The target is a DUF6572 domain-containing protein from Xanthomonas.

Target sequence: MVEEFDVIDAAGLSPDGRVGLMMFEHRDWSNPAQQLQDLHKKCQAYLSYAMDGEMARDNPQYAGRSVWIRLVAQVLPPSHVIPYLAQLKAALAKHQLEFQLAHYDPANESTGVNSLLVI

Starting minibinder sequence: MKELEKELKELAKKRAKNFEIARPFFGEDYEFSVKTRFYDPDDPKRYIDIEFSSKNGEVDLKIRYKNGDLDDLKKVLEKYKKEALDYIKELQ

Predicted starting complex, target first:
Amino acid sequence: MVEEFDVIDAAGLSPDGRVGLMMFEHRDWSNPAQQLQDLHKKCQAYLSYAMDGEMARDNPQYAGRSVWIRLVAQVLPPSHVIPYLAQLKAALAKHQLEFQLAHYDPANESTGVNSLLVI
Amino acid sequence: MKELEKELKELAKKRAKNFEIARPFFGEDYEFSVKTRFYDPDDPKRYIDIEFSSKNGEVDLKIRYKNGDLDDLKKVLEKYKKEALDYIKELQ
């Protein structure tokens, strides 16, 4: 979960040969300042993991691969949050890390369609 | 002992729902893992890792206690049991 700063929530190889790092936000954006602060800390930990050699030590098959980072939100972020996610995307891109936003709505149980959002 | 193990498994299942969320993004033939960590509130060097991993359609569950012994594990699990029960009440 995004509030668990010392954990890589999910990691794996994607079909395009990149390493995927995922984080999960289950909260409803009722406190967006806290959720965004937590997200910043989470992204700093993911950046350090990917760039400081820990990822390659944990999984040698990940070494030298490009990395994407995906935030999976269970509640769609409100429109006033999107500019902050775009700033985060731009900051991570300076380190060659592609930041992505996805929506997974468990109430709809639509598991066959990946819902990447433009940010 | 069986009651505590059952409750830890239920907590792990709730936190491991992220495995089912992640699976569509990696595809069945690709290797991925989902991890959750529970820190000892009295000693952050001690923690429990719960990891679900997938490889070639096989799913493994690993539970590891770092920097502790069995008696410490029992104490840590009793602490997390309370937190897990409080979280479940908030969902209902």

All structures and effects on binding described here are computed from modelled interfaces, not measured.

The first step mutates the starting binder, which serves as the reference until a variant surpasses it, with F25→R and K35→R. F25, in the first helix, rests against target M22, R70 and N114, while K35, in the first strand, forms a backbone hydrogen bond with target D9. Predicted binding is reduced, and the variant cannot be placed with confidence. A positive charge may be unwelcome beside target M22 and R70, although either mutation could be responsible.

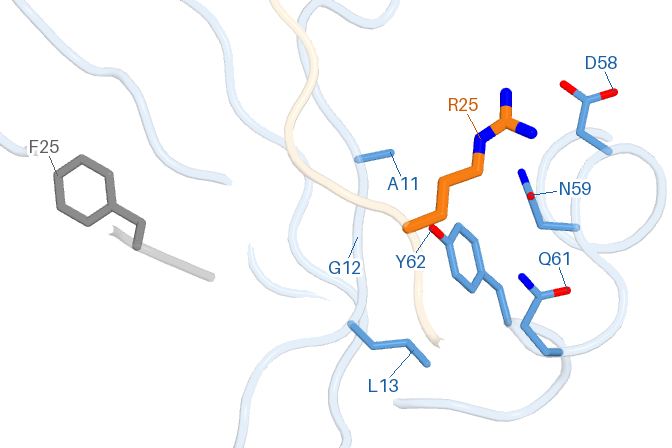
F25→R, with the variant overlaid on the earlier design's pose, is shown with target residues including L13, N59 and Q61 (old side chain gray, new orange, target blue). Throughout, dashed lines are the polar contacts of just the one model drawn; the description keeps to bonds found in a majority of the models.

The second step pairs N18→L with V34→L. Helix residue N18 lies against target F24, and strand residue V34 grazes target D9 and A10. The variant is expected to be a weaker binder. No reliable pose emerges, so contacts cannot explain the loss.

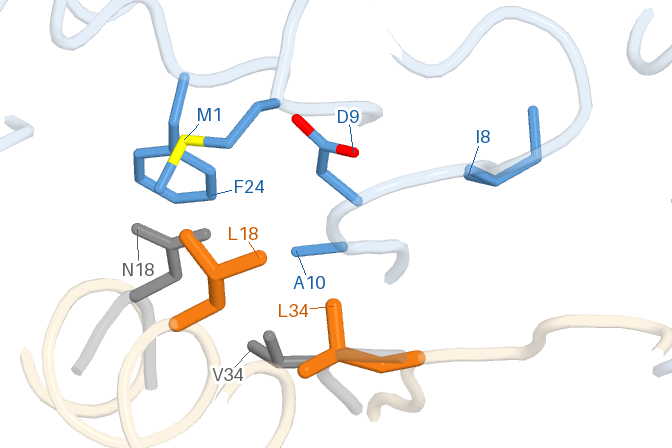
N18→L and V34→L are shown with target D9, A10 and F24.

Next come F25→M and Y30→A, replacing the ring that meets target M22, R70 and N114 and a loop tyrosine that leans on target P15. Predicted affinity increases greatly, and this design becomes the reference. M25 keeps M22 and N114 but exchanges R70 for V72, while A30 only brushes target L13. Flexible methionine may fit this largely hydrophobic patch better than a rigid ring, though removing the tyrosine could also contribute.

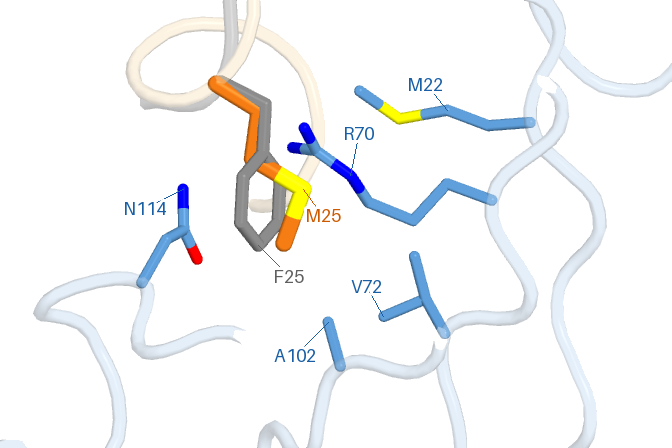
F25→M is shown with target M22, R70, V72 and N114.

The fourth step introduces N18→I and I21→P into the first helix. Both original residues touch target F24, and I21 also reaches target Y104. The pair is predicted to diminish binding severely, leaving no dependable pose. Proline lacks the amide hydrogen needed for helical hydrogen bonding and may distort this face of the binder, but N18→I cannot be excluded as a cause.

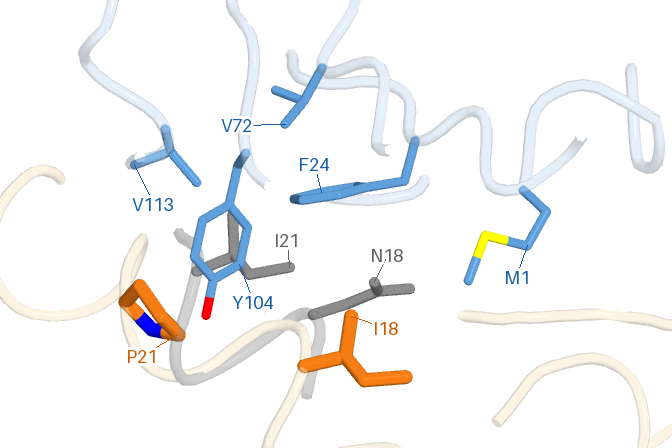
I21→P and N18→I are shown with target F24, V72 and Y104.

The fifth step combines F26→L and E31→Q. Helix residue F26 sits among target A11, G12, G20, M22 and W68; strand residue E31 pairs with the backbone of target L13 and hydrogen-bonds to target Q61. Predicted affinity decreases sharply. L26 loses A11, and Q31 retains only glancing contacts, without either hydrogen bond. Leucine probably covers the flat, glycine-lined surface less well than a ring, and loosened strand pairing may add to the cost.

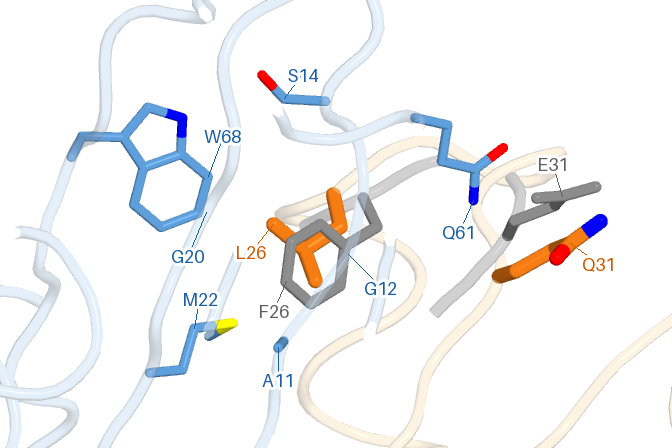
F26→L and E31→Q are shown with target A11, G12, M22, Q61 and W68.

With N18→G and A30→W, the binder exchanges the side chain lying against target F24 and the small loop residue skimming target L13. It is expected to be a much weaker binder, and its placement is uncertain. Glycine tends to destabilize helices and tryptophan may crowd the loop, but these possibilities cannot be separated.

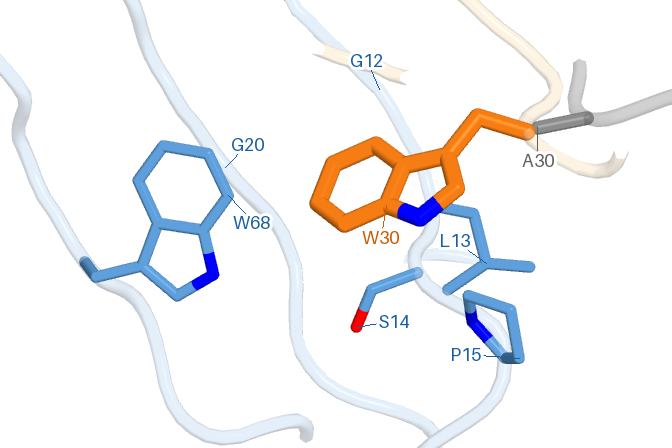
A30→W is shown with target L13, S14, P15 and W68.

The seventh step makes N18→Q, beside target F24, and Y39→N, at a strand position that hydrogen-bonds to target D6. Predicted binding is greatly reduced, with no trustworthy pose. Leucine, isoleucine, glycine and glutamine at position 18 have now each accompanied a loss. The site may favor asparagine's short polar side chain, although a second mutation is present every time.

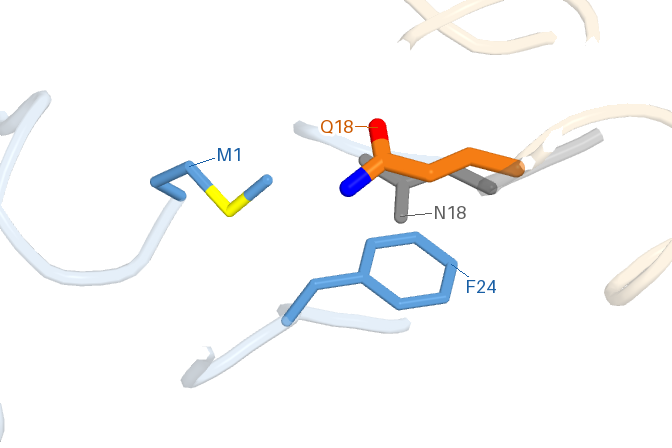
N18→Q is shown with target M1 and F24.

The eighth step applies M25→F and Y65→I. M25 contacts target M22, V72 and N114, whereas Y65, in the third strand, has no consistent target contact. Predicted affinity decreases. The restored phenylalanine trades V72 back for R70, and I65 stays out of the interface. Because A30 is retained, this supports a benefit from methionine itself, though Y65→I could affect the binder's fold.

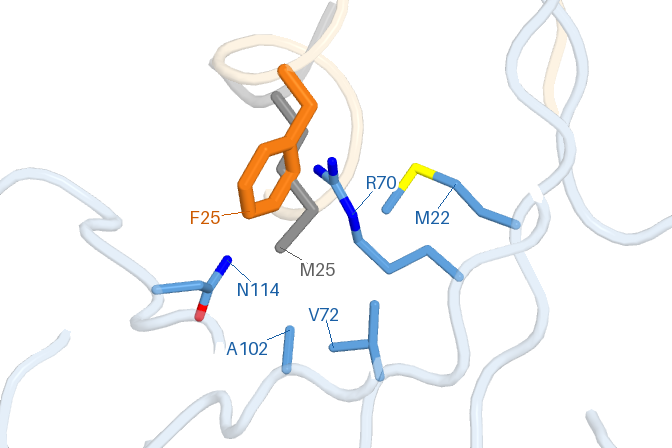
M25→F is shown with target M22, R70, V72 and N114.

E31→H and K35→N both alter the first strand. E31 bonds to target Q61 and the L13 backbone, while K35 lies along target V7 and pairs with the D9 backbone. Together they are predicted to diminish binding. H31 bonds to target N59 instead of its former partners; N35 keeps D9 and adds a bond to the target I8 backbone, but leaves V7. The helix gains contacts with target V113 and L13 as M25 loses V72. The new contacts apparently do not compensate for those surrendered.

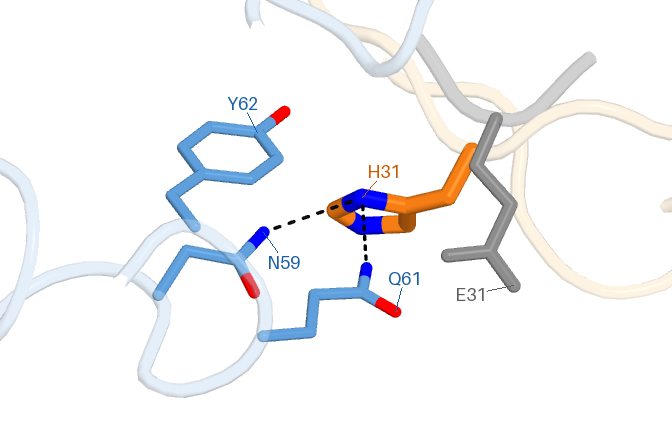
E31→H is shown with target N59, Q61 and Y62.

The tenth step tests F26→V with F32→Y. F26 occupies the target surface around G12, M22 and W68, and strand residue F32 makes only light contact with target A11 and G12. Predicted binding is reduced drastically, and the complex cannot be modelled confidently. Valine is plausibly too short to replace the ring and is less suited to a helix, though the added hydroxyl at position 32 may also matter.

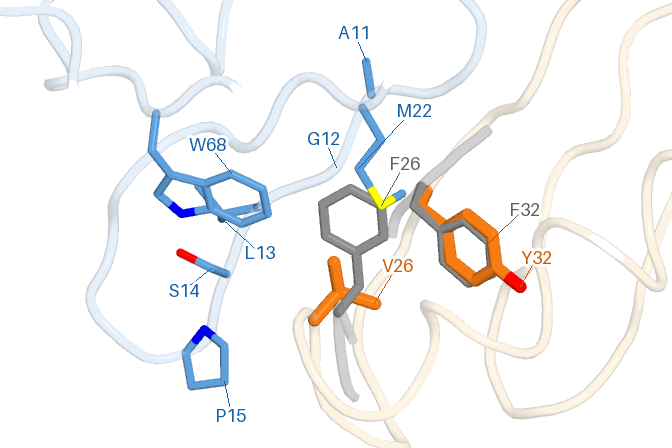
F26→V and F32→Y are shown with target A11, G12, M22 and W68.

P24→A and R37→Y replace a helix proline at the fringe of target N114 and a strand arginine resting on target V7. Predicted binding is essentially unchanged, and the reference stands. A24 has no lasting target contact, Y37 still covers V7, and binder F26 picks up target L13. Tyrosine's ring may simply substitute for the hydrocarbon portion of arginine.

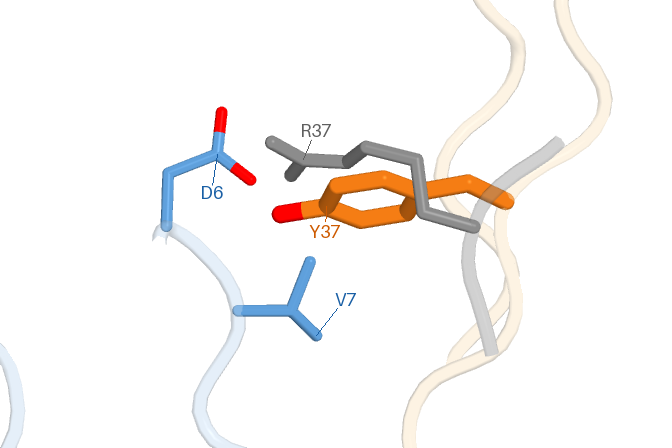
R37→Y is shown with target D6 and V7.

The twelfth step makes S33→T and Y39→K in the first strand, where S33 pairs with the backbone of target A11 and Y39 hydrogen-bonds to target D6. The combination is predicted to boost binding, and both mutations enter the reference. T33 preserves the pairing, and K39 forms a salt bridge with D6. Threonine's preference for strands and lysine's complementary charge are both plausible contributors.

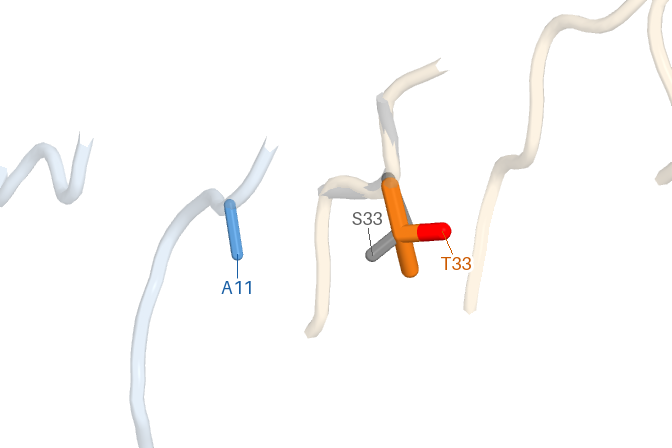
S33→T is shown with target A11.

E31→Y is then combined with E90→I. In the current reference, E31 holds only its backbone bond to target L13, and E90, in the second helix, has no regular target partner. The variant is expected to be a weaker binder. I90 remains outside the interface, while Y31 keeps L13, bonds to target N59 and nestles against target Q61 and Y62. The pose shifts, however: despite new contacts with target D9 and W68, binder M25 loses V72, and K35 loses both V7 and its D9 pairing. The bulky ring may gain local contacts at the expense of overall fit.

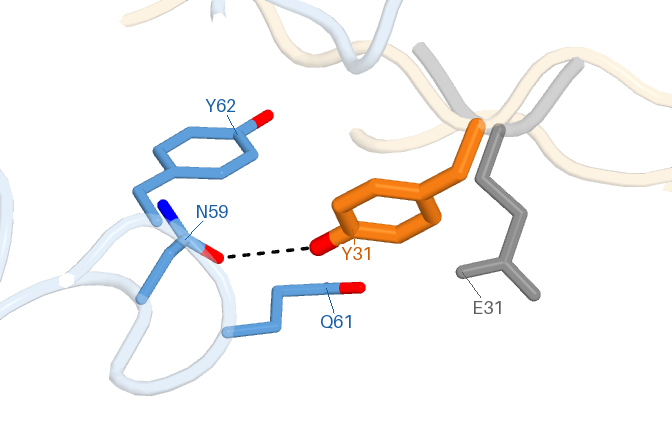
E31→Y is shown with target N59, Q61 and Y62.

The fourteenth step joins K17→I to E31→H. Helix residue K17 lightly meets target Q74, Y104 and P106, and E31 pairs with target L13. Predicted affinity decreases. I17 makes no sustained contact, and H31 bonds to target Q61 but loses the L13 pairing. Both histidine variants lose that backbone bond, suggesting that a side-chain bond is a poor substitute, though neither isolates the mutation.

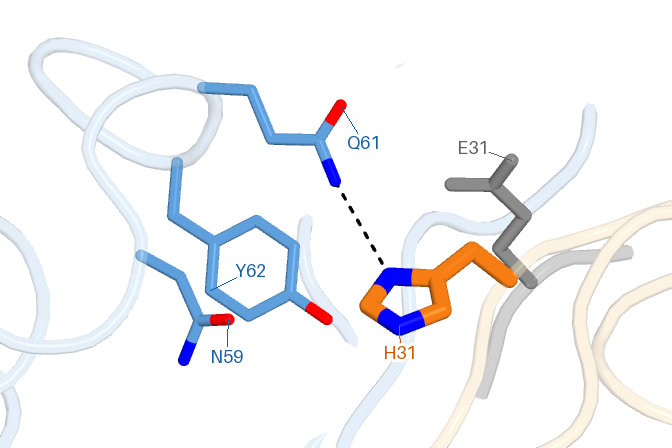
E31→H is shown with target N59, Q61 and Y62.

R15→N and D43→N replace a helix arginine salt-bridged to target E4 and a loop aspartate without a steady target partner. Predicted binding is improved, and the pair is carried forward. Neither asparagine engages the target consistently, but binder N18 now hydrogen-bonds to target H26, and binder A22 settles against target M22. The salt bridge seems dispensable, and the helix may seat slightly differently without it.

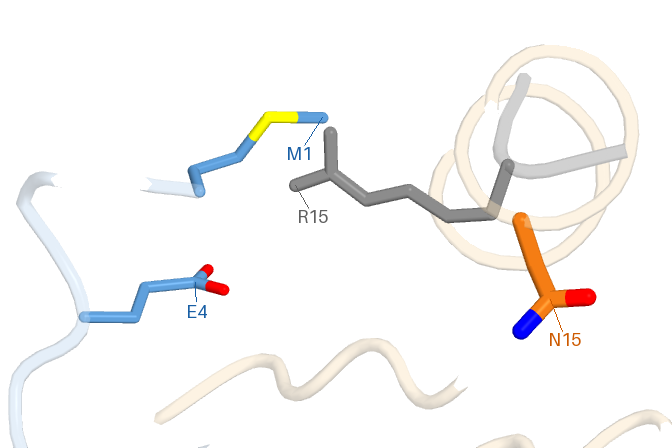
R15→N is shown with target M1 and E4.

The sixteenth step brings together A16→V and P24→A in the first helix and D71→S in the second. Of the original residues, only P24 approaches the target, grazing N114. The result is expected to be a stronger binder and becomes the reference. None of the new side chains makes a persistent target contact, yet binder L11, K14 and F26 gain target M1, H26 and L13 respectively, while A22 loses M22. The effect is probably indirect. Removing proline may regularize the helix, but P24→A gave no predicted gain alongside R37→Y, so it cannot be credited alone.

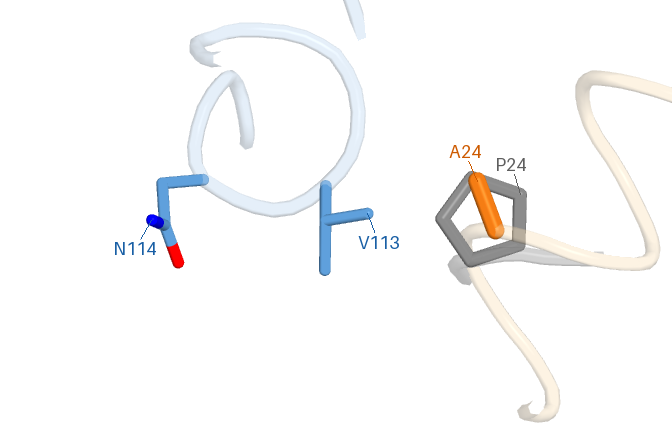
P24→A is shown with target V113 and N114.

F26→W and T33→M come next. F26 now touches target A11, G12, L13, G20, M22 and W68, and T33 pairs with the A11 backbone. The mutations are predicted to diminish binding. W26 gains target A10 but loses L13, while M33 keeps the pairing and spreads over target I8, A10 and A11. Both enlarged side chains reach A10 and A11 and may crowd that stretch of strand.

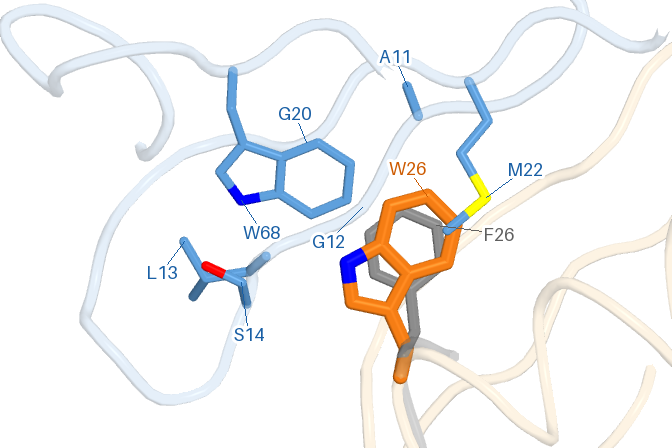
F26→W is shown with target A11, G12, L13, M22 and W68.

The eighteenth step makes F26→L, at the site between target A11 and W68, and K35→Y, where lysine covers target V7 and pairs with D9. Predicted binding is reduced. L26 keeps M22 and W68 and gains target S14, but loses A11, G12, L13 and G20; Y35 keeps D9 but loses V7. Elsewhere, contacts form between binder K17 and target Q74 and between binder A22 and target M22, while those to target M1, H26 and E4 lapse. Leucine again appears to fill the site less fully, although the tyrosine may share responsibility.

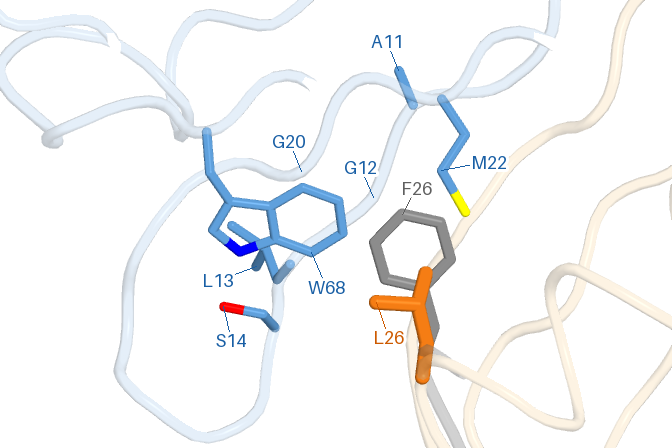
F26→L is shown with target G12, S14, M22 and W68.

K9→L and L91→H alter the first and second helices, at positions with no stable target contact. Predicted affinity increases, and the variant becomes the reference. Neither new residue engages the target, so the contacts do not explain the gain.

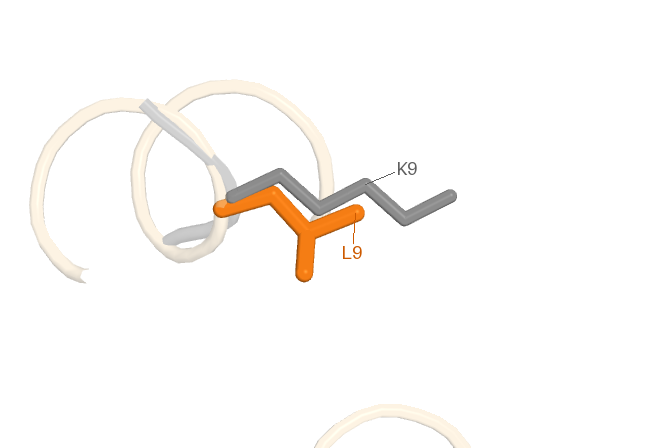
K9→L is shown with no target residue close enough to be drawn.

This last reference is the best design overall, with a confidently modelled interface and far stronger predicted binding than the start. It carries K9→L, R15→N, A16→V, P24→A, F25→M, Y30→A, S33→T, Y39→K, D43→N, D71→S and L91→H.

Final sequence: MKELEKELLELAKKNVKNFEIARAMFGEDAEFTVKTRFKDPDNPKRYIDIEFSSKNGEVDLKIRYKNGDLSDLKKVLEKYKKEALDYIKEHQ

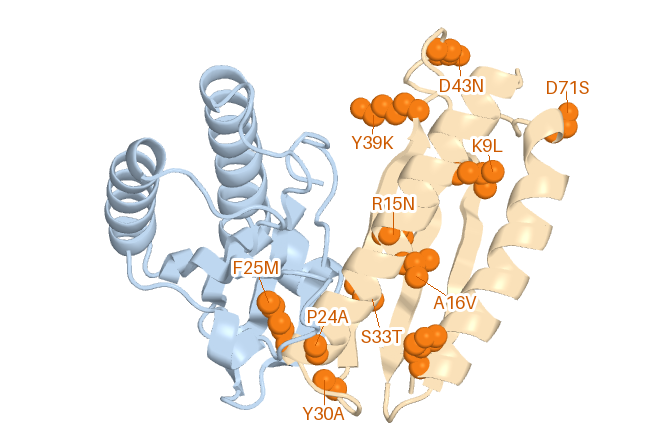
The final complex is shown with the target pale blue, the binder pale orange and side chains differing from the start as orange spheres.

For this target, the predictions favor a helix lying across the target's sheet beside a strand that pairs with its edge. On the binder's helix, they favor phenylalanine at 26 over target G12, G20, M22 and W68, flexible methionine at 25 against M22 and V72, and hydrophobic isoleucine at 21 against F24 and Y104. Short, polar N18 meets target F24 and bonds to H26, with peripheral support from binder L11, K14 and K17.

Along the strand, the favored design pairs binder E31, T33 and K35 with the backbones of target L13, A11 and D9. Binder T36 bonds to target E4, the long side chains of K35 and R37 cover V7, and the positive charges of R37 and K39 meet D6. Small alanine suits the preceding loop at position 30.

The predictions disfavor proline at 21, arginine at 25, smaller or larger replacements for F26, substitutions at N18 or E31, and added contacts that cost backbone pairing. Since mutations were always tested in combination, these preferences remain inferences, best supported where they recur, at binder positions 18, 25, 26 and 31.